The target is a DinB family protein from Geothrix.

Target sequence: MKGDAPALLQALDDRRRALLASLETLDPGTLQARPAPGAWSILEIVEHLVVAEQVILQGLPDPAALVDRPRSLRQRCTYPLVLLVLRLGIPVKVPSRRMLPTGTVPLAELRDRWDATHRWLRAYAEGLPPGGAGRAVFSHPVCGPITLSQALRMDRLHLEIHARQIKERRPA

Starting binder sequence: QEESSSSSGGFSRRELARLYAIAKAALRAFINENGDFDDDEIDDIVDFVIDELFEDAGIDDEALKQRFKDFLKDFLKQ

Co-folded model of the target and the binder:
């Protein structure tokens, strides 16, 4: 299975653009309302998606300096379980304070930032040598070494978790 | 006789047994910690996890993959 990264990136772009488009019809009060103390508003969830992506993906190494990293049997079993946690939407704590939303960034600015991150990510993926997307280049804090394709699969599932949370916050 | 000639991703018979044991323990713990899954949900969980595990490990032996799935589904539905 070659070339997973371009298809995964396209799917991410389509989904995030559809999500953003659906939010542009909502009034500011709906975007900013928190459903409970300590819970995020829609706007805060979008900010988290943008910031979490920047934190996780922008640490990828120069395509010219890719180095495969070995994986243990435990790490190989852990990766599918992390994907399952994300697929099922099981609550986990945000792994870094840098991924927490401020609640102060307007939607238009979040869209611009998110667009810029995905332009960078597309350029990165296009600059990879043949087979580069299949190399374990990213050190995940739970799974250990993962490939770009694996990181994009996680990002897709992470996006879907939060899209469901946004849907729950929308008016009927 | 030597190891199966189908692609096992370069894993020996012993390493495959260890992989199964690790996956079995991890799935049991996951299910115990995360709720009452019905039999259809357990089937879906096992299918998803083993598909991803074999893809990640580069093992394209469909018979072995199905055996992993069958054994784990039976085990987890007890």
């Amino acid at each position: 299975m070659k070339g997973d990264a371009p298809a995964l990136l396209q799917a991410l772009d389509d989904r995030r653009r559809a999500l953003l488009a659906s939010l542009e019809t909502l009034d500011p009060g709906t975007l900013q309302a928190r459903p409970a103390p300590g819970a995020w508003s829609i706007l805060e969830i979008v900010e988290h998606l943008v910031v979490a992506e920047q934190v996780i993906l922008q640490g990828l190494p120069d395509p010219a300096a890719l180095v495969d990293r070995p994986r243990s049997l435990r790490q190989r079993c852990t990766y599918p379980l992390v994907l399952l946690v994300l697929r099922l939407g099981i609550p986990v704590k945000v792994p870094s304070r840098r991924m927490l939303p401020t609640g102060t960034v307007p939607l238009a600015e979040l869209r611009d930032r998110w667009d810029a991150t995905h332009r960078w990510l597309r350029a990165y993926a296009e600059g990879l040598p043949p087979g580069g997307a299949g190399r374990a280049v990213f050190s995940h804090p739970v799974c250990g070494p993962i490939t770009l394709s694996q990181a994009l699969r996680m990002d897709r599932l992470h996006l879907e978790i939060h899209a469901r949370q946004i849907k729950e916050r929308r008016p009927a | 006789q030597e190891e199966s000639s189908s692609s096992s991703g370069g894993f020996s018979r012993r390493e495959l047994a260890r992989l199964y044991a690790i996956a079995k323990a991890a799935l049991r713990a996951f299910i115990n910690e995360n709720g009452d899954f019905d039999d259809d949900e357990i089937d879906d969980i096992v299918d998803f996890v083993i598909d991803e595990l074999f893809e990640d490990a580069g093992i394209d032996d469909e018979a072995l993959k199905q055996r992993f799935k069958d054994f784990l589904k039976d085990f987890l539905k007890q």

All the structures and binding effects described here are computed, and none has been measured.

## Trial 1: K24A

Problem: What happens when K24A trims a lysine in the binder's first helix to alanine?

Solution: The replacement is predicted to be deleterious, so the starting design remains the running best. Neither K24 nor A24 keeps a steady contact with the target, and the interface offers no explanation. The lysine may matter to the binder's own fold or charge balance.

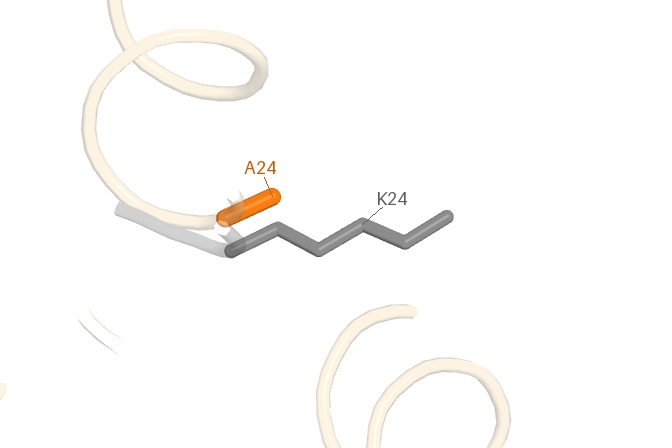
K24A has no target residue near enough to draw; in the close-ups, the old side chain is gray, the new one orange and target residues blue. Throughout, dashed lines are the polar contacts of just the one model drawn; the discussion ignores those that don't recur across predictions.

## Trial 2: L53Q

Problem: How does L53Q, a polar replacement of similar size in the second helix, affect the design?

Solution: It comes out far behind in the prediction and is dropped. L53 rests against the target's R76 and C77, whereas the glutamine variant cannot be placed on the target with confidence. An amide needs hydrogen-bond partners, and it probably finds too few in a spot that suits leucine.

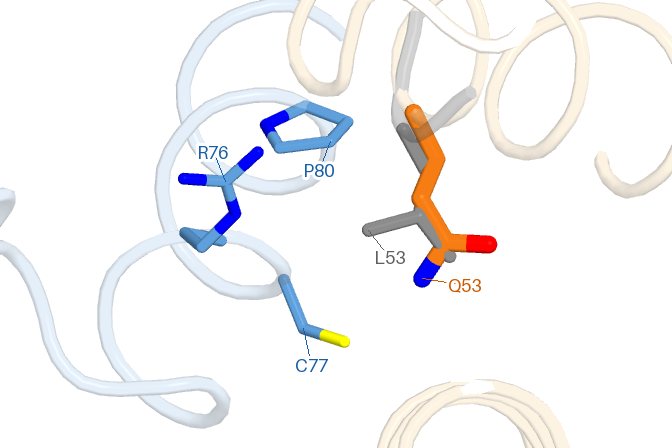
L53Q is shown with the target's R76, C77 and P80.

## Trial 3: L19A

Problem: L19A shortens a hydrophobic side chain in the first helix. What follows?

Solution: Binding is predicted to weaken greatly, and L19 stays. The leucine meets the target's L73, one nonpolar side chain covering another. With alanine, no reliable binding arrangement emerges. A methyl group is presumably too short to keep that part of the target covered.

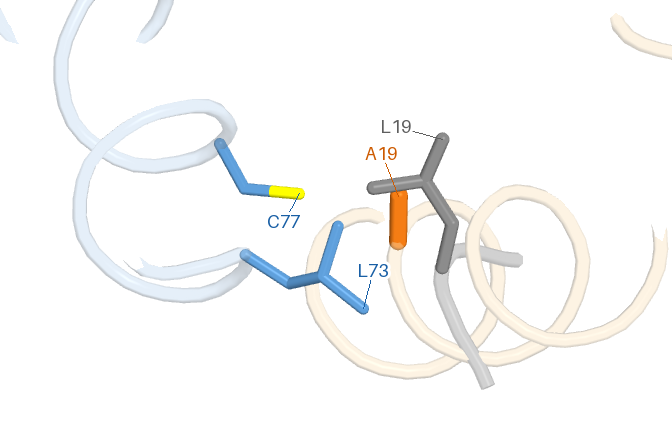
L19A appears beside the target's L73 and C77.

## Trial 4: I45R

Problem: What does I45R do by putting a long, charged side chain in the second helix?

Solution: The variant ranks far lower and is set aside. I45 lies against the target's L84, and with arginine the binder's position becomes uncertain. A leucine has nothing to offer a positive charge, so the likely cost is an unpartnered charge where there was hydrophobic contact.

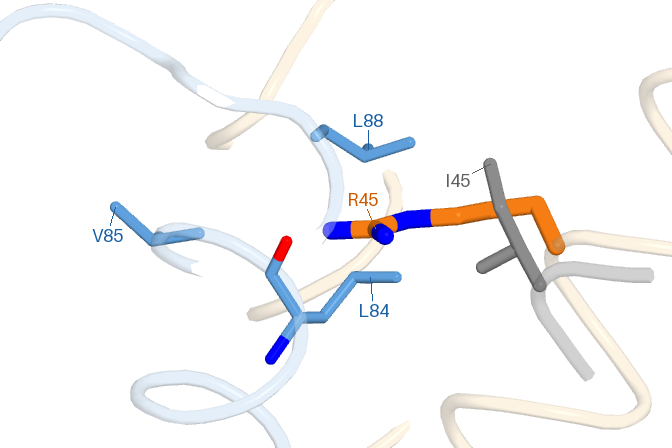
I45R is laid onto the earlier design's pose, with the target's L84, V85 and L88.

## Trial 5: E52R

Problem: What is the effect of reversing a charge in the second helix with E52R?

Solution: The reversal is predicted to be strongly deleterious and is not kept. E52 forms a salt bridge with the target's R153 and also leans on its P80 and L83. The arginine variant has no dependable modelled placement. Plausibly, attraction to R153 gives way to repulsion between like charges.

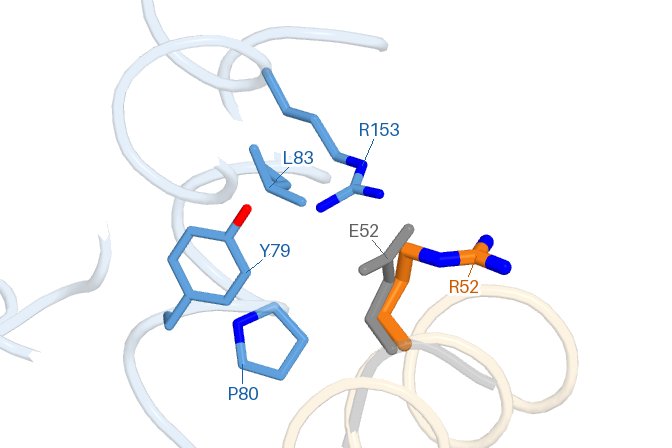
E52R is drawn with the target's Y79, P80, L83 and R153.

## Trial 6: L19M

Problem: How does the design fare with L19M, which exchanges a branched side chain for an unbranched one?

Solution: L19M is predicted to strengthen binding and becomes the running best. Methionine keeps leucine's contact with the target's L73, and the binder's E15, a helical turn away, now reaches L73 too. Methionine is hydrophobic but longer and more flexible, which may let the helix settle more closely. Together with L19A, this suggests that the position needs nonpolar reach.

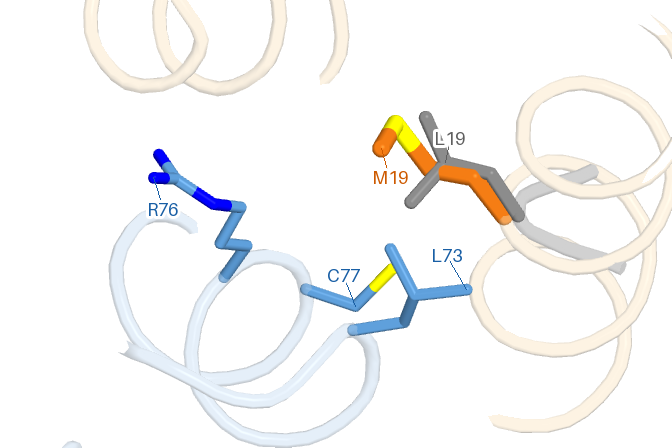
L19M is shown near the target's L73, R76 and C77.

## Trial 7: L53M

Problem: With M19 in place, what does the same exchange do in the second helix, as L53M?

Solution: It ranks lower than the running best, so L53 is retained. In that design the leucine sits against the target's R76, C77 and P80, all of which methionine only grazes. The binder's V49 also loses contact with P80. Hydrophobic character alone seems insufficient here, and leucine's branched shape probably fits the site better.

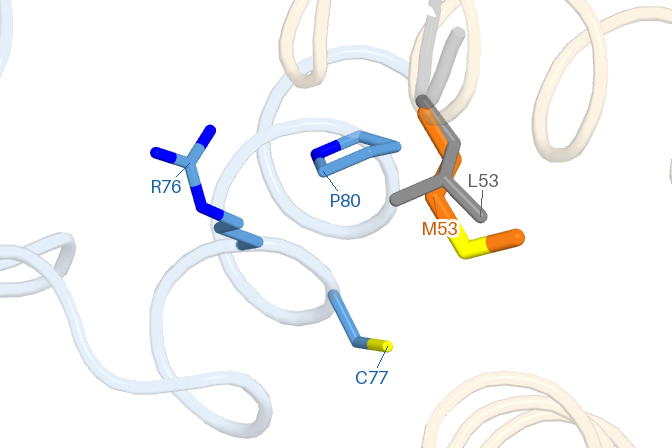
L53M appears with the target's R76, C77 and P80.

## Trial 8: L53G

Problem: What if L53G removes that side chain altogether?

Solution: The prediction puts this variant far behind, and it is discarded. Of leucine's contacts with the target's R76, C77 and P80, only a faint one with P80 remains. Elsewhere, the binder's I22 loses the target's R74, its F37 loses the target's L88, and its D56 no longer forms a salt bridge with the target's R76. Glycine leaves a gap and tends to destabilize helices, which could explain such widespread losses.

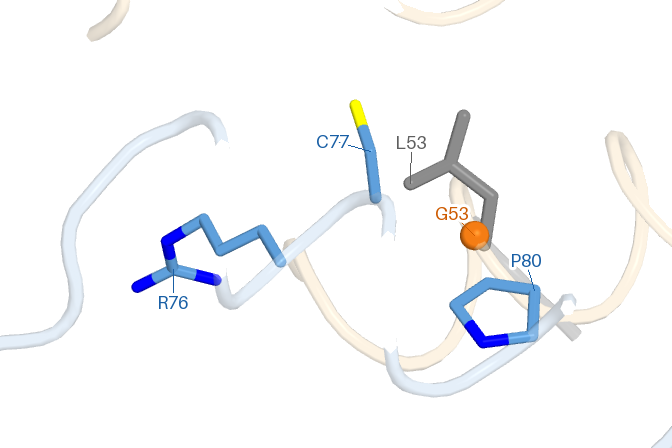
L53G is drawn beside the target's R76, C77 and P80.

## Trial 9: E52F

Problem: What comes of E52F, which trades an acidic group for an aromatic ring?

Solution: It is predicted to weaken binding, so E52 stays. Phenylalanine still touches the target's L83 and R153, but the salt bridge and the contact with the target's P80 are gone. With R153 as the neighbor, the order makes chemical sense: negative glutamate ranks highest, while the neutral ring costs less than the positive arginine did.

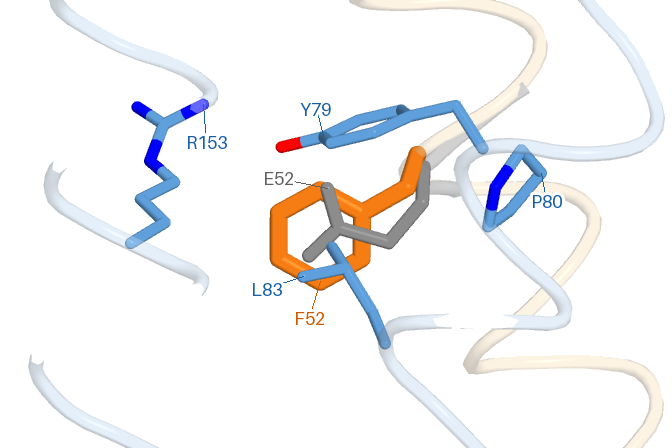
E52F is shown among the target's Y79, P80, L83 and R153.

## Trial 10: E55I

Problem: How does E55I, a hydrophobic replacement for another glutamate in the second helix, compare?

Solution: It is predicted to be neutral, and the running best is unchanged. E55 merely brushes the target's M1, in a loop, and isoleucine makes no lasting target contact. There seems to be little to lose here, and no nonpolar surface that the new side chain can use.

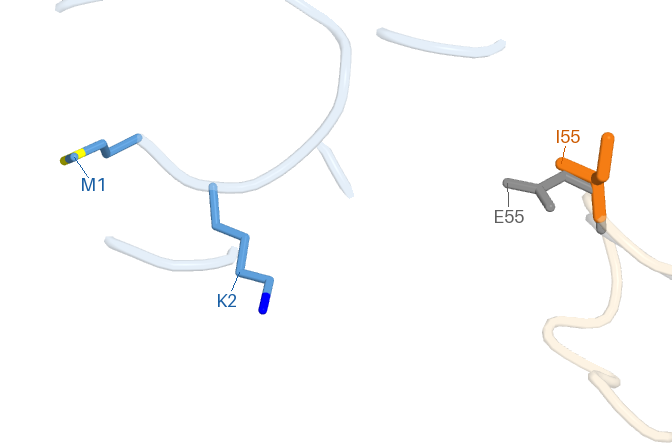
E55I appears with the target's M1 and K2.

## Trial 11: I45S

Problem: What happens when I45S introduces a small polar side chain in the second helix?

Solution: The variant ranks far lower and is not carried forward. Serine still meets the target's L84, as isoleucine does, and the binder's A26 gains contact with the target's L81. However, the binder's E15, I22 and V49 lose the target's L73, R74 and P80, respectively. Isoleucine's nonpolar bulk may help seat both helices, a role that neither serine nor arginine appears to fill.

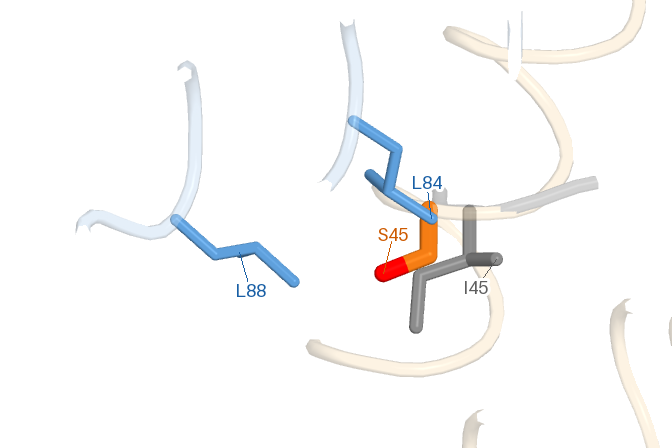
I45S is drawn with the target's L84 and L88.

## Trial 12: E55Q

Problem: E55Q keeps glutamate's shape but removes its charge. What is the effect?

Solution: The two designs come out about level in the prediction, so E55 remains. Its slight contact with the target's M1 disappears, and glutamine finds no steady partner. As with isoleucine, the result suggests that this charge contributes little.

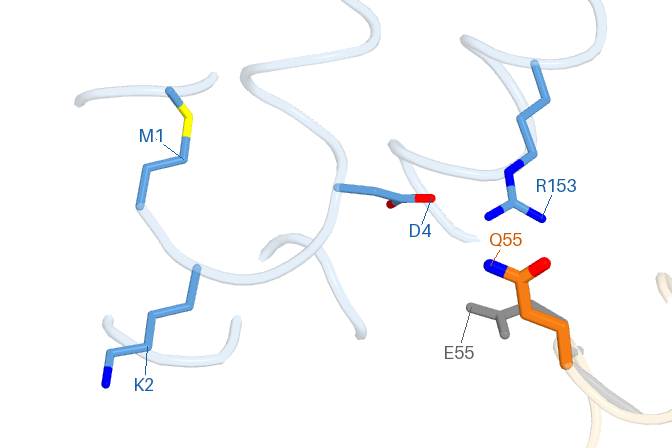
E55Q is shown near the target's M1, K2, D4 and R153.

## Trial 13: A57N

Problem: What does A57N do by adding an amide late in the second helix?

Solution: It comes out ahead in the prediction and joins M19 in the running best. Alanine scarcely reaches the target's R76, while asparagine lies against it and forms a hydrogen bond. An amide oxygen is a natural acceptor for arginine, which may account for the gain.

The surrounding contacts also shift. The binder's M19 now reaches the target's C77, and its V49 moves from the target's P80 to L81. The binder's L53 loses contact with R76, and its D56 gives up the salt bridge to that residue. The improvement thus seems to be the net result of a trade.

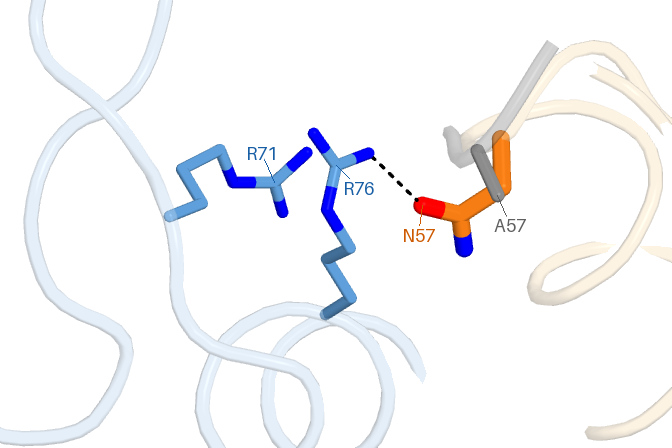
A57N appears beside the target's R71 and R76.

## Trial 14: E55D

Problem: With M19 and N57 present, how does the shorter acid of E55D fare?

Solution: It ranks about the same and is not adopted. In the running best, E55 has only glancing contact with the target's M1 and R153, and aspartate has similarly slight contact with the target's K2. Neither length nor charge seems to matter much at this edge of the interface.

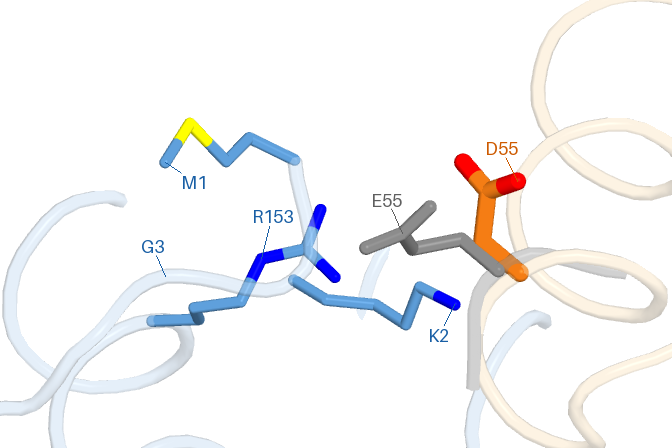
E55D is drawn with the target's M1, K2, G3 and R153.

## Trial 15: F48N

Problem: What results when F48N exchanges an aromatic ring in the second helix for an amide?

Solution: F48N is predicted to weaken binding sharply, so F48 is kept. The ring spans the target's L83, L84 and R87, whereas asparagine only skims R87. A short polar side chain probably cannot replace that broad nonpolar cover, even with an arginine nearby.

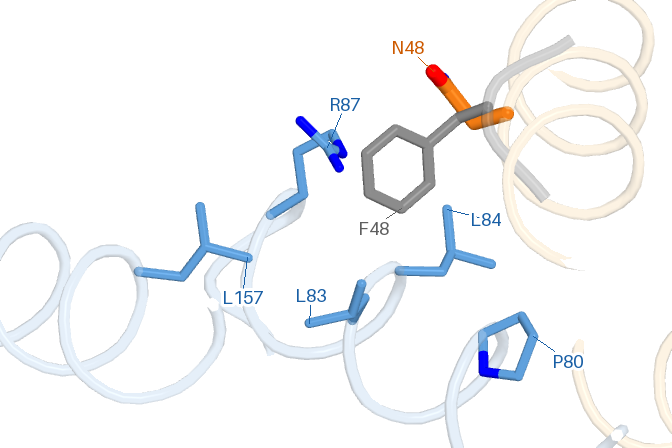
F48N is shown with the target's P80, L83, L84, R87 and L157.

## Trial 16: L27F

Problem: How does the design respond to L27F, a larger hydrophobic side chain in the first helix?

Solution: The replacement is predicted to be highly deleterious and is dropped. L27 rests on the target's L81, but phenylalanine holds no steady target contact despite its size. The rigid ring may not fit where leucine does, or it may disturb the binder's own core.

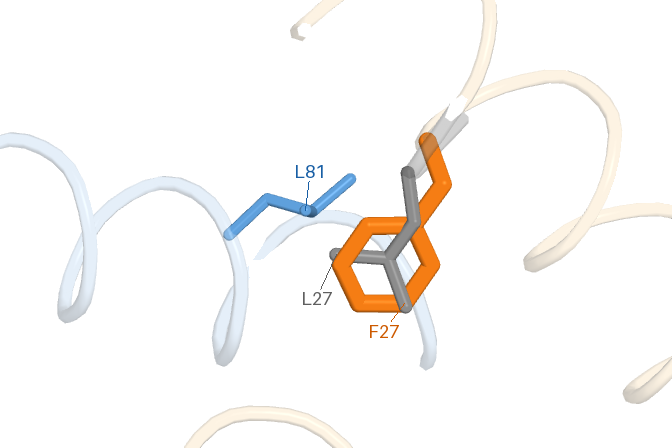
L27F appears with the target's L81.

## The resulting design

The best design overall is L19M+A57N. It ranks far higher than the starting design, and its interface is predicted with confidence.

Final binder sequence: QEESSSSSGGFSRRELARMYAIAKAALRAFINENGDFDDDEIDDIVDFVIDELFEDNGIDDEALKQRFKDFLKDFLKQ

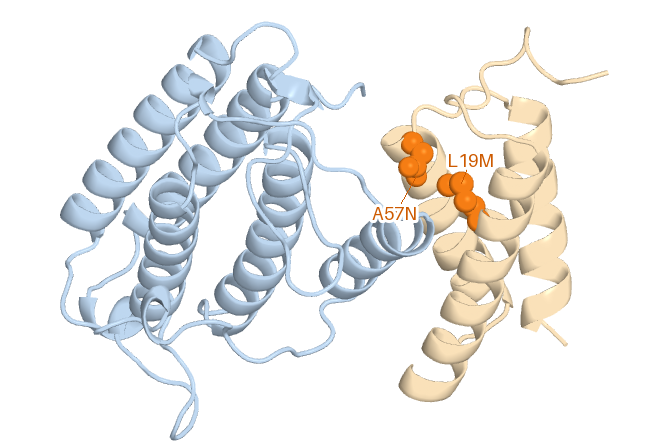
The whole final complex is shown with the target pale blue, the binder pale orange and the side chains that differ from the start as orange spheres.

## What this target wants

The predictions favor well-fitted hydrophobic side chains along the target's helical stretch from L73 to L88. On the binder, that means methionine at 19 against the target's L73 and C77, leucine at 27 against L81, isoleucine at 45 against L84 and L88, phenylalanine at 48 across L83, L84 and R87, and leucine at 53 against C77 and P80. The binder's F11, I22, F30 and V49 extend this surface, although no trial tests them.

Beside this patch, the predictions favor polar partners for the target's arginines: glutamate at binder position 52 for R153, and asparagine at 57 for R76. The binder's D56, also untested, forms a salt bridge with the target's R71 and a hydrogen bond with its Q150. Binder position 55 tolerates every replacement tried, while lysine is preferred to alanine at 24 despite making no steady target contact.

The predictions disfavor small or polar replacements in the binder's hydrophobic face and the loss or reversal of the charge at 52. They also caution against treating hydrophobic residues as interchangeable: methionine ranks above leucine at 19 but below it at 53, and phenylalanine ranks far below leucine at 27.